# Substitutions in an antibody Fv against a nuclear transport factor 2 family protein

Our target is a nuclear transport factor 2 family protein from Actinomycetes: MPAAGVRRVADQYVTLMRAGRLDALDALMAPDVVRVAPLETGGDPVERRGTAQIVANADRLLADVEINAVDVDPPLLDDDRFAVRFRFDQTHTPTGARSSTTKLSLYTVTDGLISREEVFYYDAPQAVST

We start from this Fv, its heavy chain (HC) and light chain (LC) each numbered sequentially: VH: QVQLQESGPGLVKPSETLSLTCTVSGFSLNSNFLHWVRQAPGKGLEWLGVISYEGDTLYNTPFTSRLTISVDTSKNQFSLKLSSVTAADTAVYYCARQRWGGTLHWGQGTLVTVSS VL: EIVLTQSPDFQSVTPKEKVTITCRASQSVSFGLHWYQQKPDQSPKLLIKHASTLHSGIPSRFSGSGSGTDFTLTINSLEAEDAATYYCQQSYTDSRTFGQGTKLEIK

Predicted starting complex, target first:
Amino acid sequence: MPAAGVRRVADQYVTLMRAGRLDALDALMAPDVVRVAPLETGGDPVERRGTAQIVANADRLLADVEINAVDVDPPLLDDDRFAVRFRFDQTHTPTGARSSTTKLSLYTVTDGLISREEVFYYDAPQAVST
Amino acid sequence: QVQLQESGPGLVKPSETLSLTCTVSGFSLNSNFLHWVRQAPGKGLEWLGVISYEGDTLYNTPFTSRLTISVDTSKNQFSLKLSSVTAADTAVYYCARQRWGGTLHWGQGTLVTVSS
Amino acid sequence: EIVLTQSPDFQSVTPKEKVTITCRASQSVSFGLHWYQQKPDQSPKLLIKHASTLHSGIPSRFSGSGSGTDFTLTINSLEAEDAATYYCQQSYTDSRTFGQGTKLEIK
Repeated sequence: MPAAGVRRVADQYVTLMRAGRLDALDALMAPDVVRVAPLETGGDPVERRGTAQIVANADRLLADVEINAVDVDPPLLDDDRFAVRFRFDQTHTPTGARSSTTKLSLYTVTDGLISREEVFYYDAPQAVST
Repeated sequence: QVQLQESGPGLVKPSETLSLTCTVSGFSLNSNFLHWVRQAPGKGLEWLGVISYEGDTLYNTPFTSRLTISVDTSKNQFSLKLSSVTAADTAVYYCARQRWGGTLHWGQGTLVTVSS
Repeated sequence: EIVLTQSPDFQSVTPKEKVTITCRASQSVSFGLHWYQQKPDQSPKLLIKHASTLHSGIPSRFSGSGSGTDFTLTINSLEAEDAATYYCQQSYTDSRTFGQGTKLEIK
């Protein structure tokens, strides 16, 4: 059974992600939110804290990428958490290479705000050498 | 490669309807939005409105009575119609694709002159 | 509606100088502020996205900073090809707003 407010946060989050409203996500996140995404920076576990670091990292990952399409699944809710699967159809701008990246994110909700995101890529992100 | 091409008549008479088409290629319409923006000679950029792939629209308030934006997904075409034009509607008209993430990729623009 | 106010409206500049352009939003747009360059008879070209991220292929002399309501575009060591009009644009809301523009000319 989802805790009170988790469905509202999950539905609002999915709505913003489908629209690509990355800059509006801070309204759904705790000030001390933590994002764990170990495969994004060369294999080391990478924690980022606070919405400013999370947005800056999203910008960095997208600096050389154009997103052609994104599919955002409806959320799967359990207690104080929800999971969302994403599929990105993307083009690496320097090389023109087109690829698909699928990730699953697990969110923890505390006091009506997202307090944690744990990211699981189906495959390692397909980036040309940095 | 994403391509956006505006087309339509370069001259429109006052009181008539301005009609433009934006033809797009090189991307899936899913998760993308198409904006229309205009720029009068020597002036700044003026946002007119946006349409989603599914046909949902939002118009800038001054234009709500005169503006229609539409999509024909079978032709990958977006259209703009602005009724009851005056000389104040003379501008370069741009279509622009909004990527997921809120950035715009612009077409080359087409000048429309409203004159007798 | 979110109003973006740029400063200055116009600046005559010497090559190699540092140039600073500001954009103030009437209410917070978080990091949803982007900078475009437009040369005469050309479409706008993206320079900076989400306040501070340099778009691919843009020279490193361009940088952006700020969040919320106050944003700055900086050109370190201006070059002659940087003569253009610069616009900020917010994407925080579904409707879009542009600043009024800042025109840079070379002395």

Every structure and every change in binding here is a computed prediction, not a measurement.

Design 1. We begin with LC p.His50Ala, in CDR-L2, where the histidine lies against target Asp59 and hydrogen-bonds to it. With the starting Fv as our template, predicted affinity decreases, so the template stays. Alanine makes no lasting contact, and LC Lys49 loses its hydrogen bond to the backbone of target Leu62. The aspartate probably benefits from a polar partner that can reach it.

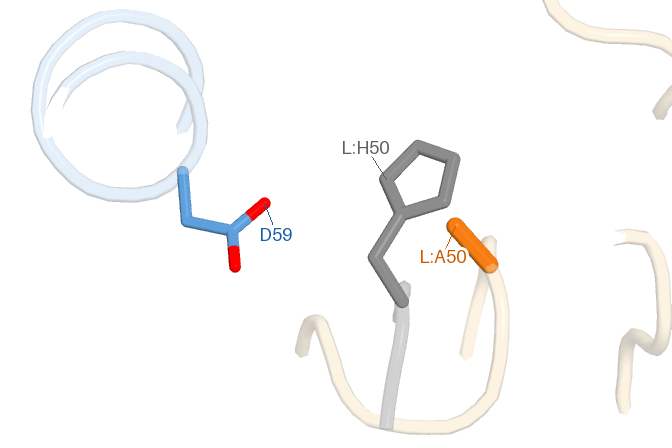
Here is LC p.His50Ala beside target Asp59, with the old side chain gray, the new one orange and the target blue. Dashes in these pictures mark polar contacts in a single prediction; the text counts only contacts that most of the models share.

Design 2. Now we pair LC p.His50Ala with LC p.Gly32Ala, whose CDR-L1 glycine grazes target Asp23. Against the template, predicted binding is judged far worse, and we keep neither. The variant cannot be placed reliably on the target. Since this is worse than Ala50 alone, position 32 may lack room for even a methyl group.

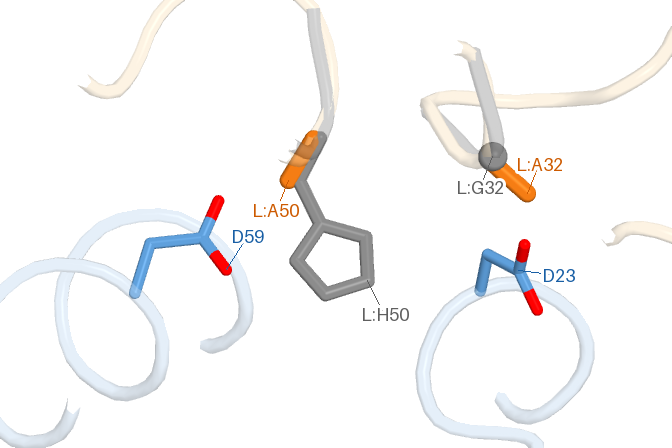
LC p.His50Ala and p.Gly32Ala are laid onto the template's pose, with target Asp23 and Asp59.

Design 3. In CDR-H1 we make HC p.Ser28Gln and p.Asn30Val. The serine has no consistent partner, and the asparagine skims target Asp71. The prediction suggests poorer binding, so we drop the pair. Gln28 and Val30 only brush target Arg98 and Asn68, respectively, while LC Ser30 and Lys49 lose hydrogen bonds to the target backbone. The local contacts do not explain those distant losses.

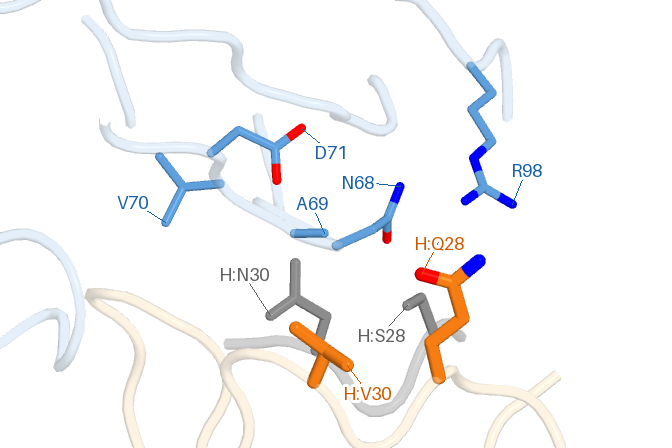
HC p.Asn30Val and p.Ser28Gln appear with target Asn68, Ala69, Val70, Asp71 and Arg98.

Design 4. Consider LC p.Thr53Arg with LC p.Tyr92Trp. The CDR-L2 threonine hydrogen-bonds to target Asp59; the CDR-L3 tyrosine rests on target Asp23, its backbone bonding to target Arg21. Together they are expected to worsen binding greatly, and the template stands. No dependable complex emerges. Added bulk is a plausible cause, but we cannot say at which position.

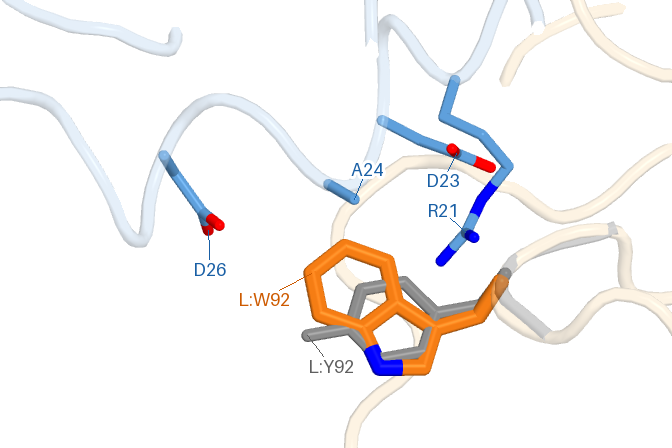
LC p.Tyr92Trp is overlaid on the template's pose, near target Arg21, Asp23, Ala24 and Asp26.

Design 5. Next come LC p.Ser91Glu and p.Asp94Gln, in CDR-L3. Both original residues lightly touch target Arg21, and the serine also grazes target Asp23. The computed binding verdict is unfavorable, so neither stays. The Fv shifts, gaining contacts with target Ala19 and Arg21, while LC Ser30 and Lys49 lose their bonds to the target backbone. Glu91 bonds to Arg21 through its backbone but presses its carboxylate near Asp23, where repulsion may outweigh the gains.

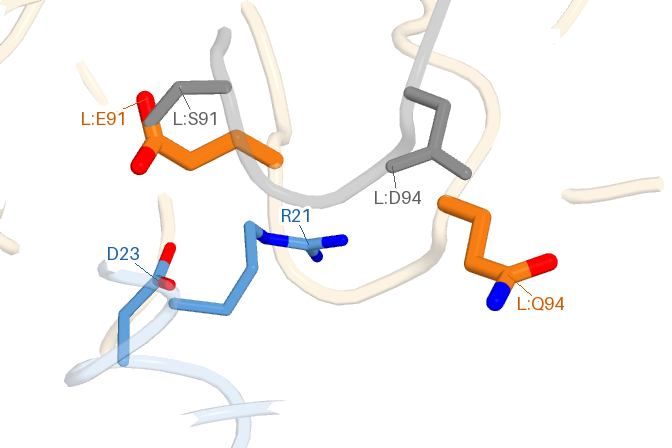
LC p.Ser91Glu and p.Asp94Gln are shown with target Arg21 and Asp23.

Design 6. LC p.Ser30Tyr replaces a CDR-L1 serine that hydrogen-bonds to target Asp26 and the backbone of target Asp23. In the model, this variant behaves as a severely compromised binder, and we set it aside. Its placement is uncertain. Tyrosine keeps a hydroxyl, but probably carries it too far out to make serine's short-range bonds.

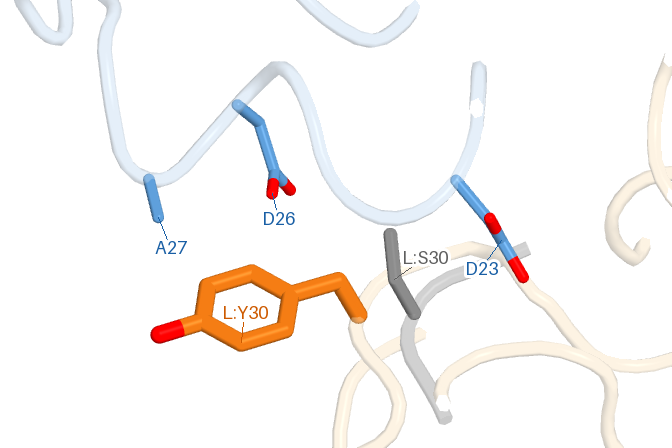
LC p.Ser30Tyr appears with target Asp23, Asp26 and Ala27.

Design 7. We combine HC p.Trp100Phe with LC p.Ser56Leu. The CDR-H3 tryptophan sits among target Met17, Gly20, Leu22, Ile67, Val70 and Phe88, hydrogen-bonding to the Met17 backbone. The CDR-L2 serine skims target Ala63, Asp64 and Thr93. Predicted affinity increases, and this becomes our template. Phe100 gives up the hydrogen bond but keeps the packing and adds target Leu62, while Leu56 rests against target Asp64 and Thr93. HC Phe33 and Gln98 engage target Ala19, and the LC Tyr92 backbone bonds to target Asp23, though LC Ser30 and Lys49 release the target backbone. A plain hydrocarbon ring may suit this greasy pocket, but we cannot credit either substitution alone.

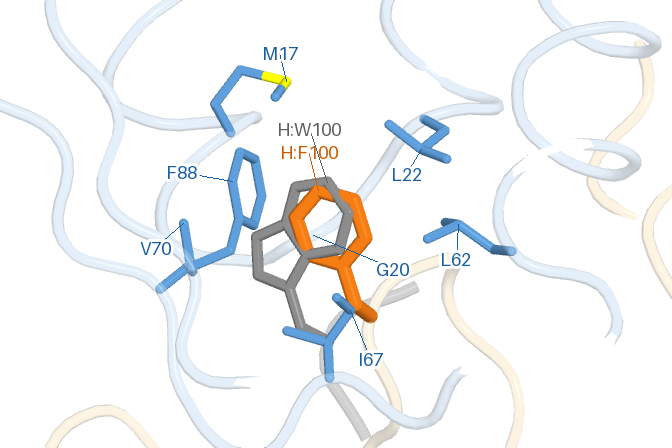
HC p.Trp100Phe sits among target Met17, Gly20, Leu22, Leu62, Ile67, Val70 and Phe88.

Design 8. LC p.Ser91Gly removes a side chain that, in this template, hydrogen-bonds to target Asp23. Modelled binding is judged far better, and we carry the glycine forward. Its backbone bonds to target Arg21, and LC His34 now hydrogen-bonds to Asp23, which LC Tyr92 leaves. LC Ser30 settles against target Asp26, and HC Ser31 trades a bond to target Val70 for packing against target Ala69. Removing the side chain probably lets the neighboring loops fit better around Asp23.

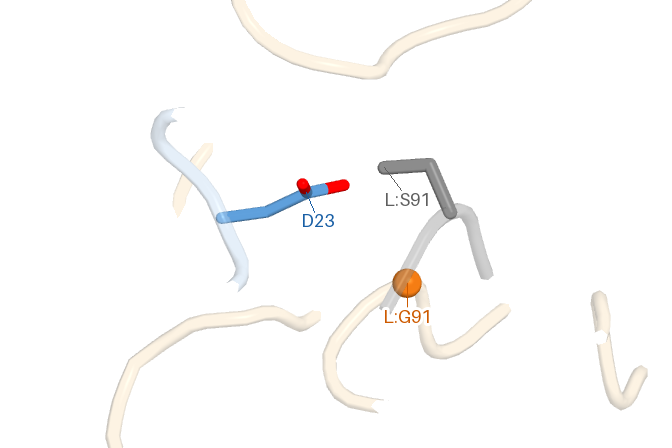
LC p.Ser91Gly is shown beside target Asp23.

Design 9. Now take LC p.Phe31Tyr and p.Thr93Ile. The CDR-L1 phenylalanine leans on target Ala52, in a helix, and the CDR-L3 threonine's backbone bonds to target Arg21. The calculation suggests much poorer binding, so the template is unchanged. We get no trustworthy arrangement to inspect. Burying the new hydroxyl could be costly, or isoleucine could disturb its loop.

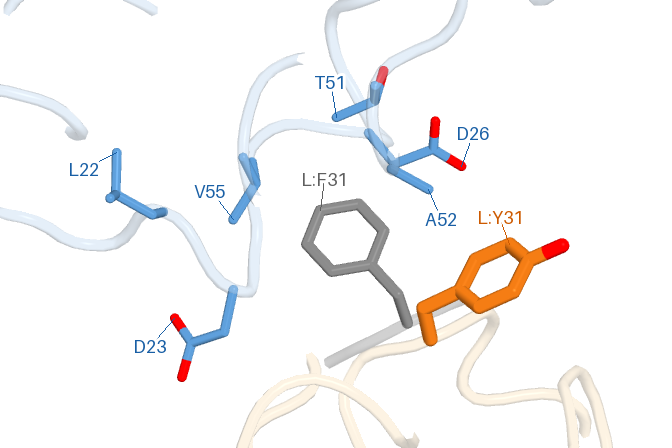
LC p.Phe31Tyr is laid onto the template's pose, among target Leu22, Asp23, Asp26, Thr51, Ala52 and Val55.

Design 10. Consider HC p.Gly102His with LC p.Phe31Ser. The CDR-H3 glycine bonds backbone to backbone with target Gly20, and the phenylalanine again lies on target Ala52. The pair is predicted to worsen binding sharply, and we discard it. The model finds no convincing complex. Histidine may crowd a close backbone approach, and serine gives up an aromatic surface; either could be responsible.

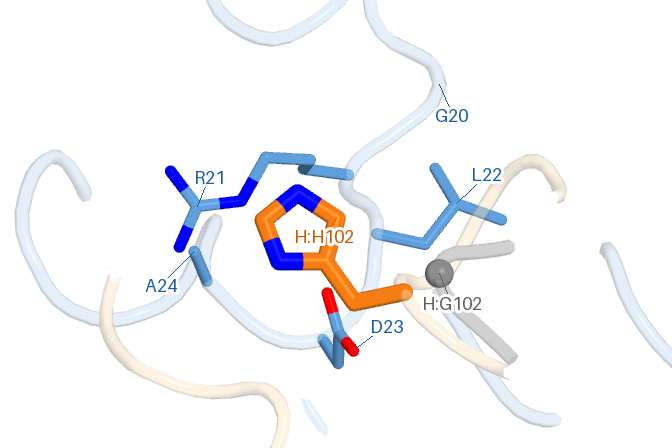
HC p.Gly102His is overlaid on the template's pose, beside target Gly20 through Ala24.

Design 11. Next door, HC p.Gly101Asn replaces another glycine whose backbone bonds to that of target Gly20. The predicted binding verdict is strongly unfavorable, so glycine stays. Asparagine merely brushes target Gly20, Leu22 and Asp23. HC Gly102 also loses its bond to Gly20, and HC Phe100 loses target Leu62, although HC Ser31 regains its bond to target Val70. This turn seems to need glycine's small size or backbone freedom.

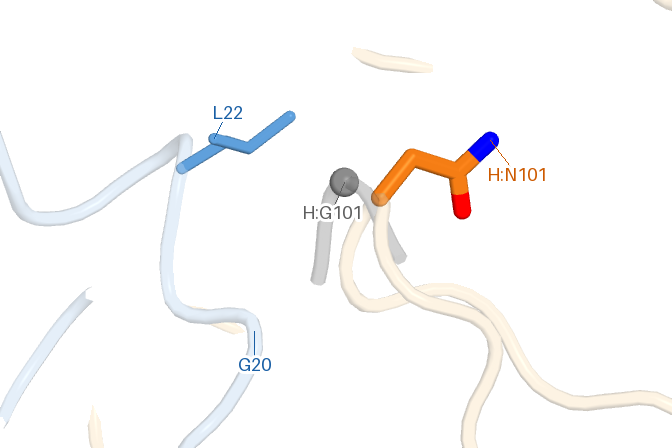
HC p.Gly101Asn appears with target Gly20 and Leu22.

Design 12. Here we make HC p.Thr103Arg and LC p.Arg96Gln. The CDR-H3 threonine grazes target Asp23, and the CDR-L3 arginine sits near the like charge of target Arg21. The variant is modelled as a much weaker binder, and we keep neither substitution. Both look electrostatically attractive, yet no reliable structure results, so contacts cannot explain the outcome.

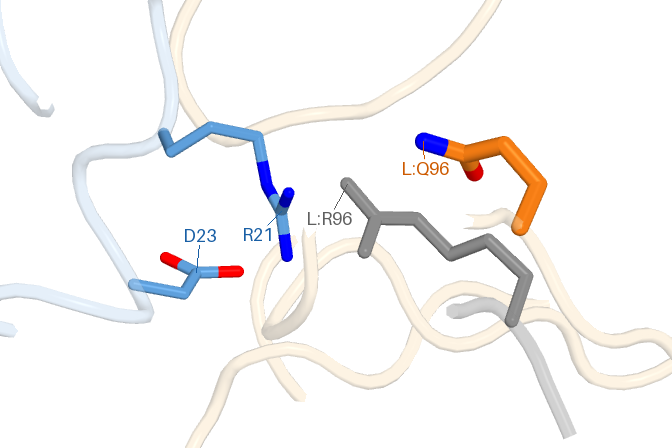
LC p.Arg96Gln is shown with target Arg21 and Asp23.

Design 13. We change that arginine near target Arg21 again, with LC p.Arg96Tyr, and add HC p.Arg99His, where the CDR-H3 arginine forms a salt bridge with target Glu66. Predicted affinity decreases steeply, and the template holds. Tyr96 lies against Arg21, but His99 hardly reaches Glu66, and contacts with target Asp23, Asp26 and Leu62 are lost elsewhere. The broken salt bridge is a likely cause. Still, both designs lacking LC Arg96 fare badly, so that residue may matter too.

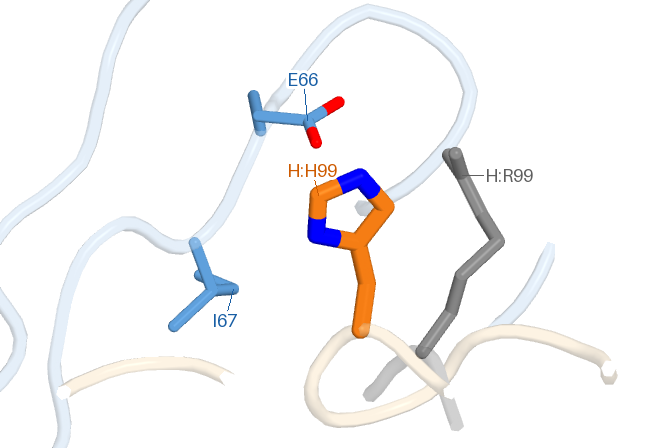
HC p.Arg99His appears beside target Glu66 and Ile67.

Design 14. HC p.Phe33Glu changes a CDR-H1 residue resting on target Ala19, and LC p.Leu56Ser restores serine where leucine lies against target Asp64. Computed binding is judged better, and both enter the template. Glu33 still rests on Ala19, Ser56 only skims target Ala63 and Asp64, and LC His50 loses its packing against target Asp59. These contacts do not explain the gain, though Leu56 appears dispensable.

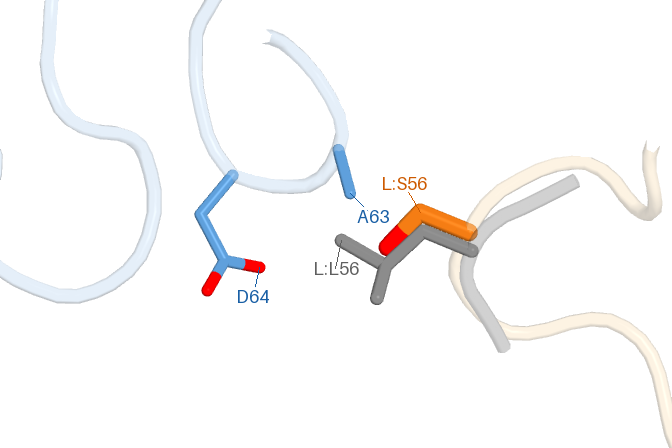
LC p.Leu56Ser is shown with target Ala63 and Asp64.

Design 15. HC p.Phe100Trp and LC p.Gly91Ser restore starting residues where phenylalanine fills the target's hydrophobic pocket and the glycine backbone bonds to target Arg21. The prediction suggests far poorer binding, so we keep the template. Trp100 recovers its bond to target Met17, and Ser91 keeps the Arg21 bond. However, HC Arg97, Gln98 and Gly101 lose bonds to the backbones of target Ile67, Ala19 and Asp23, respectively. The larger residues may together unseat CDR-H3.

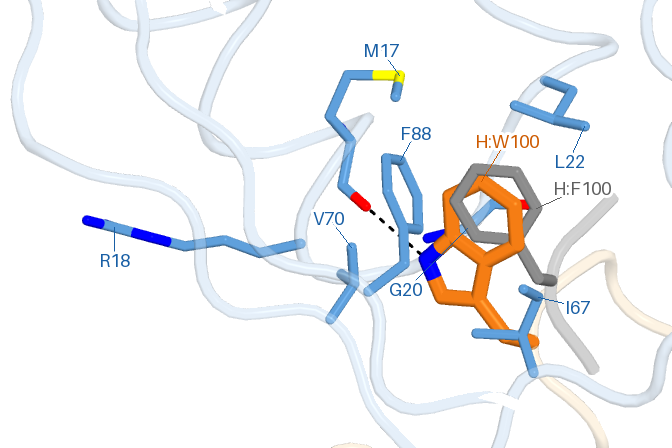
HC p.Phe100Trp sits among target Met17, Arg18, Gly20, Leu22, Ile67, Val70 and Phe88.

Design 16. Consider LC p.Ser30Asp, where the serine touches and hydrogen-bonds to target Asp26. This substitution is expected to worsen binding greatly, and serine stays. No credible placement emerges, but swapping a hydrogen-bond donor for a carboxylate beside another carboxylate probably causes repulsion.

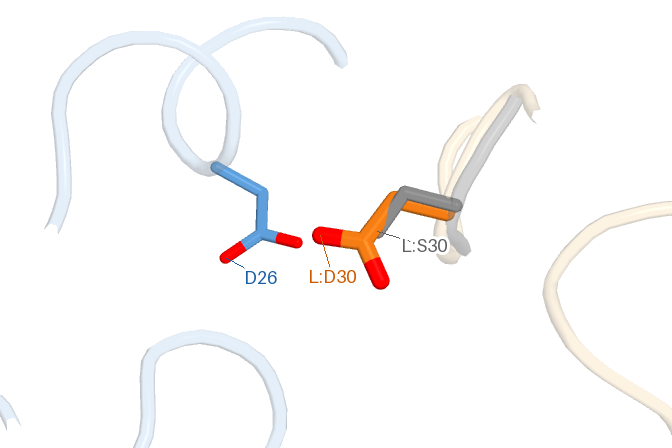
LC p.Ser30Asp is laid onto the template's pose, beside target Asp26.

Our best overall is design 14, with a confidently modelled interface and far better predicted binding than the start. It carries HC p.Phe33Glu, HC p.Trp100Phe and LC p.Ser91Gly: VH: QVQLQESGPGLVKPSETLSLTCTVSGFSLNSNELHWVRQAPGKGLEWLGVISYEGDTLYNTPFTSRLTISVDTSKNQFSLKLSSVTAADTAVYYCARQRFGGTLHWGQGTLVTVSS VL: EIVLTQSPDFQSVTPKEKVTITCRASQSVSFGLHWYQQKPDQSPKLLIKHASTLHSGIPSRFSGSGSGTDFTLTINSLEAEDAATYYCQQGYTDSRTFGQGTKLEIK

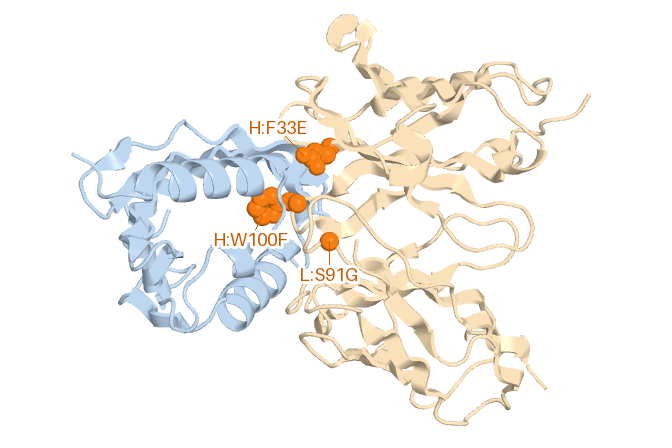
The whole final complex shows the target in pale blue and the binder in pale orange, with side chains that differ from the start as orange spheres.

So what does this target want? The predictions favor an aromatic residue at HC 100, in the pocket around target Met17, Leu22, Ile67 and Phe88. Our best designs use phenylalanine, although it is never tested alone. They also keep glycines at HC 101 and 102, pairing with the backbone of target Gly20, and arginines at HC 97 and 99, bridging to target Glu66. HC 33 need not be aromatic, since glutamate also rests on target Ala19.

On the light chain, the predictions most clearly favor glycine at LC 91, with the CDR-L3 backbone bonding to target Arg21. The target's aspartates are met by modest polar side chains: LC Ser30 for Asp26, LC His34 for Asp23, and LC His50 and Thr53 for Asp59. LC Phe31, Gly32 and Arg96 look worth keeping, though that evidence comes from paired substitutions. The predictions disfavor acids beside target Asp23 or Asp26, and extra bulk where the loops run close to the target's backbone.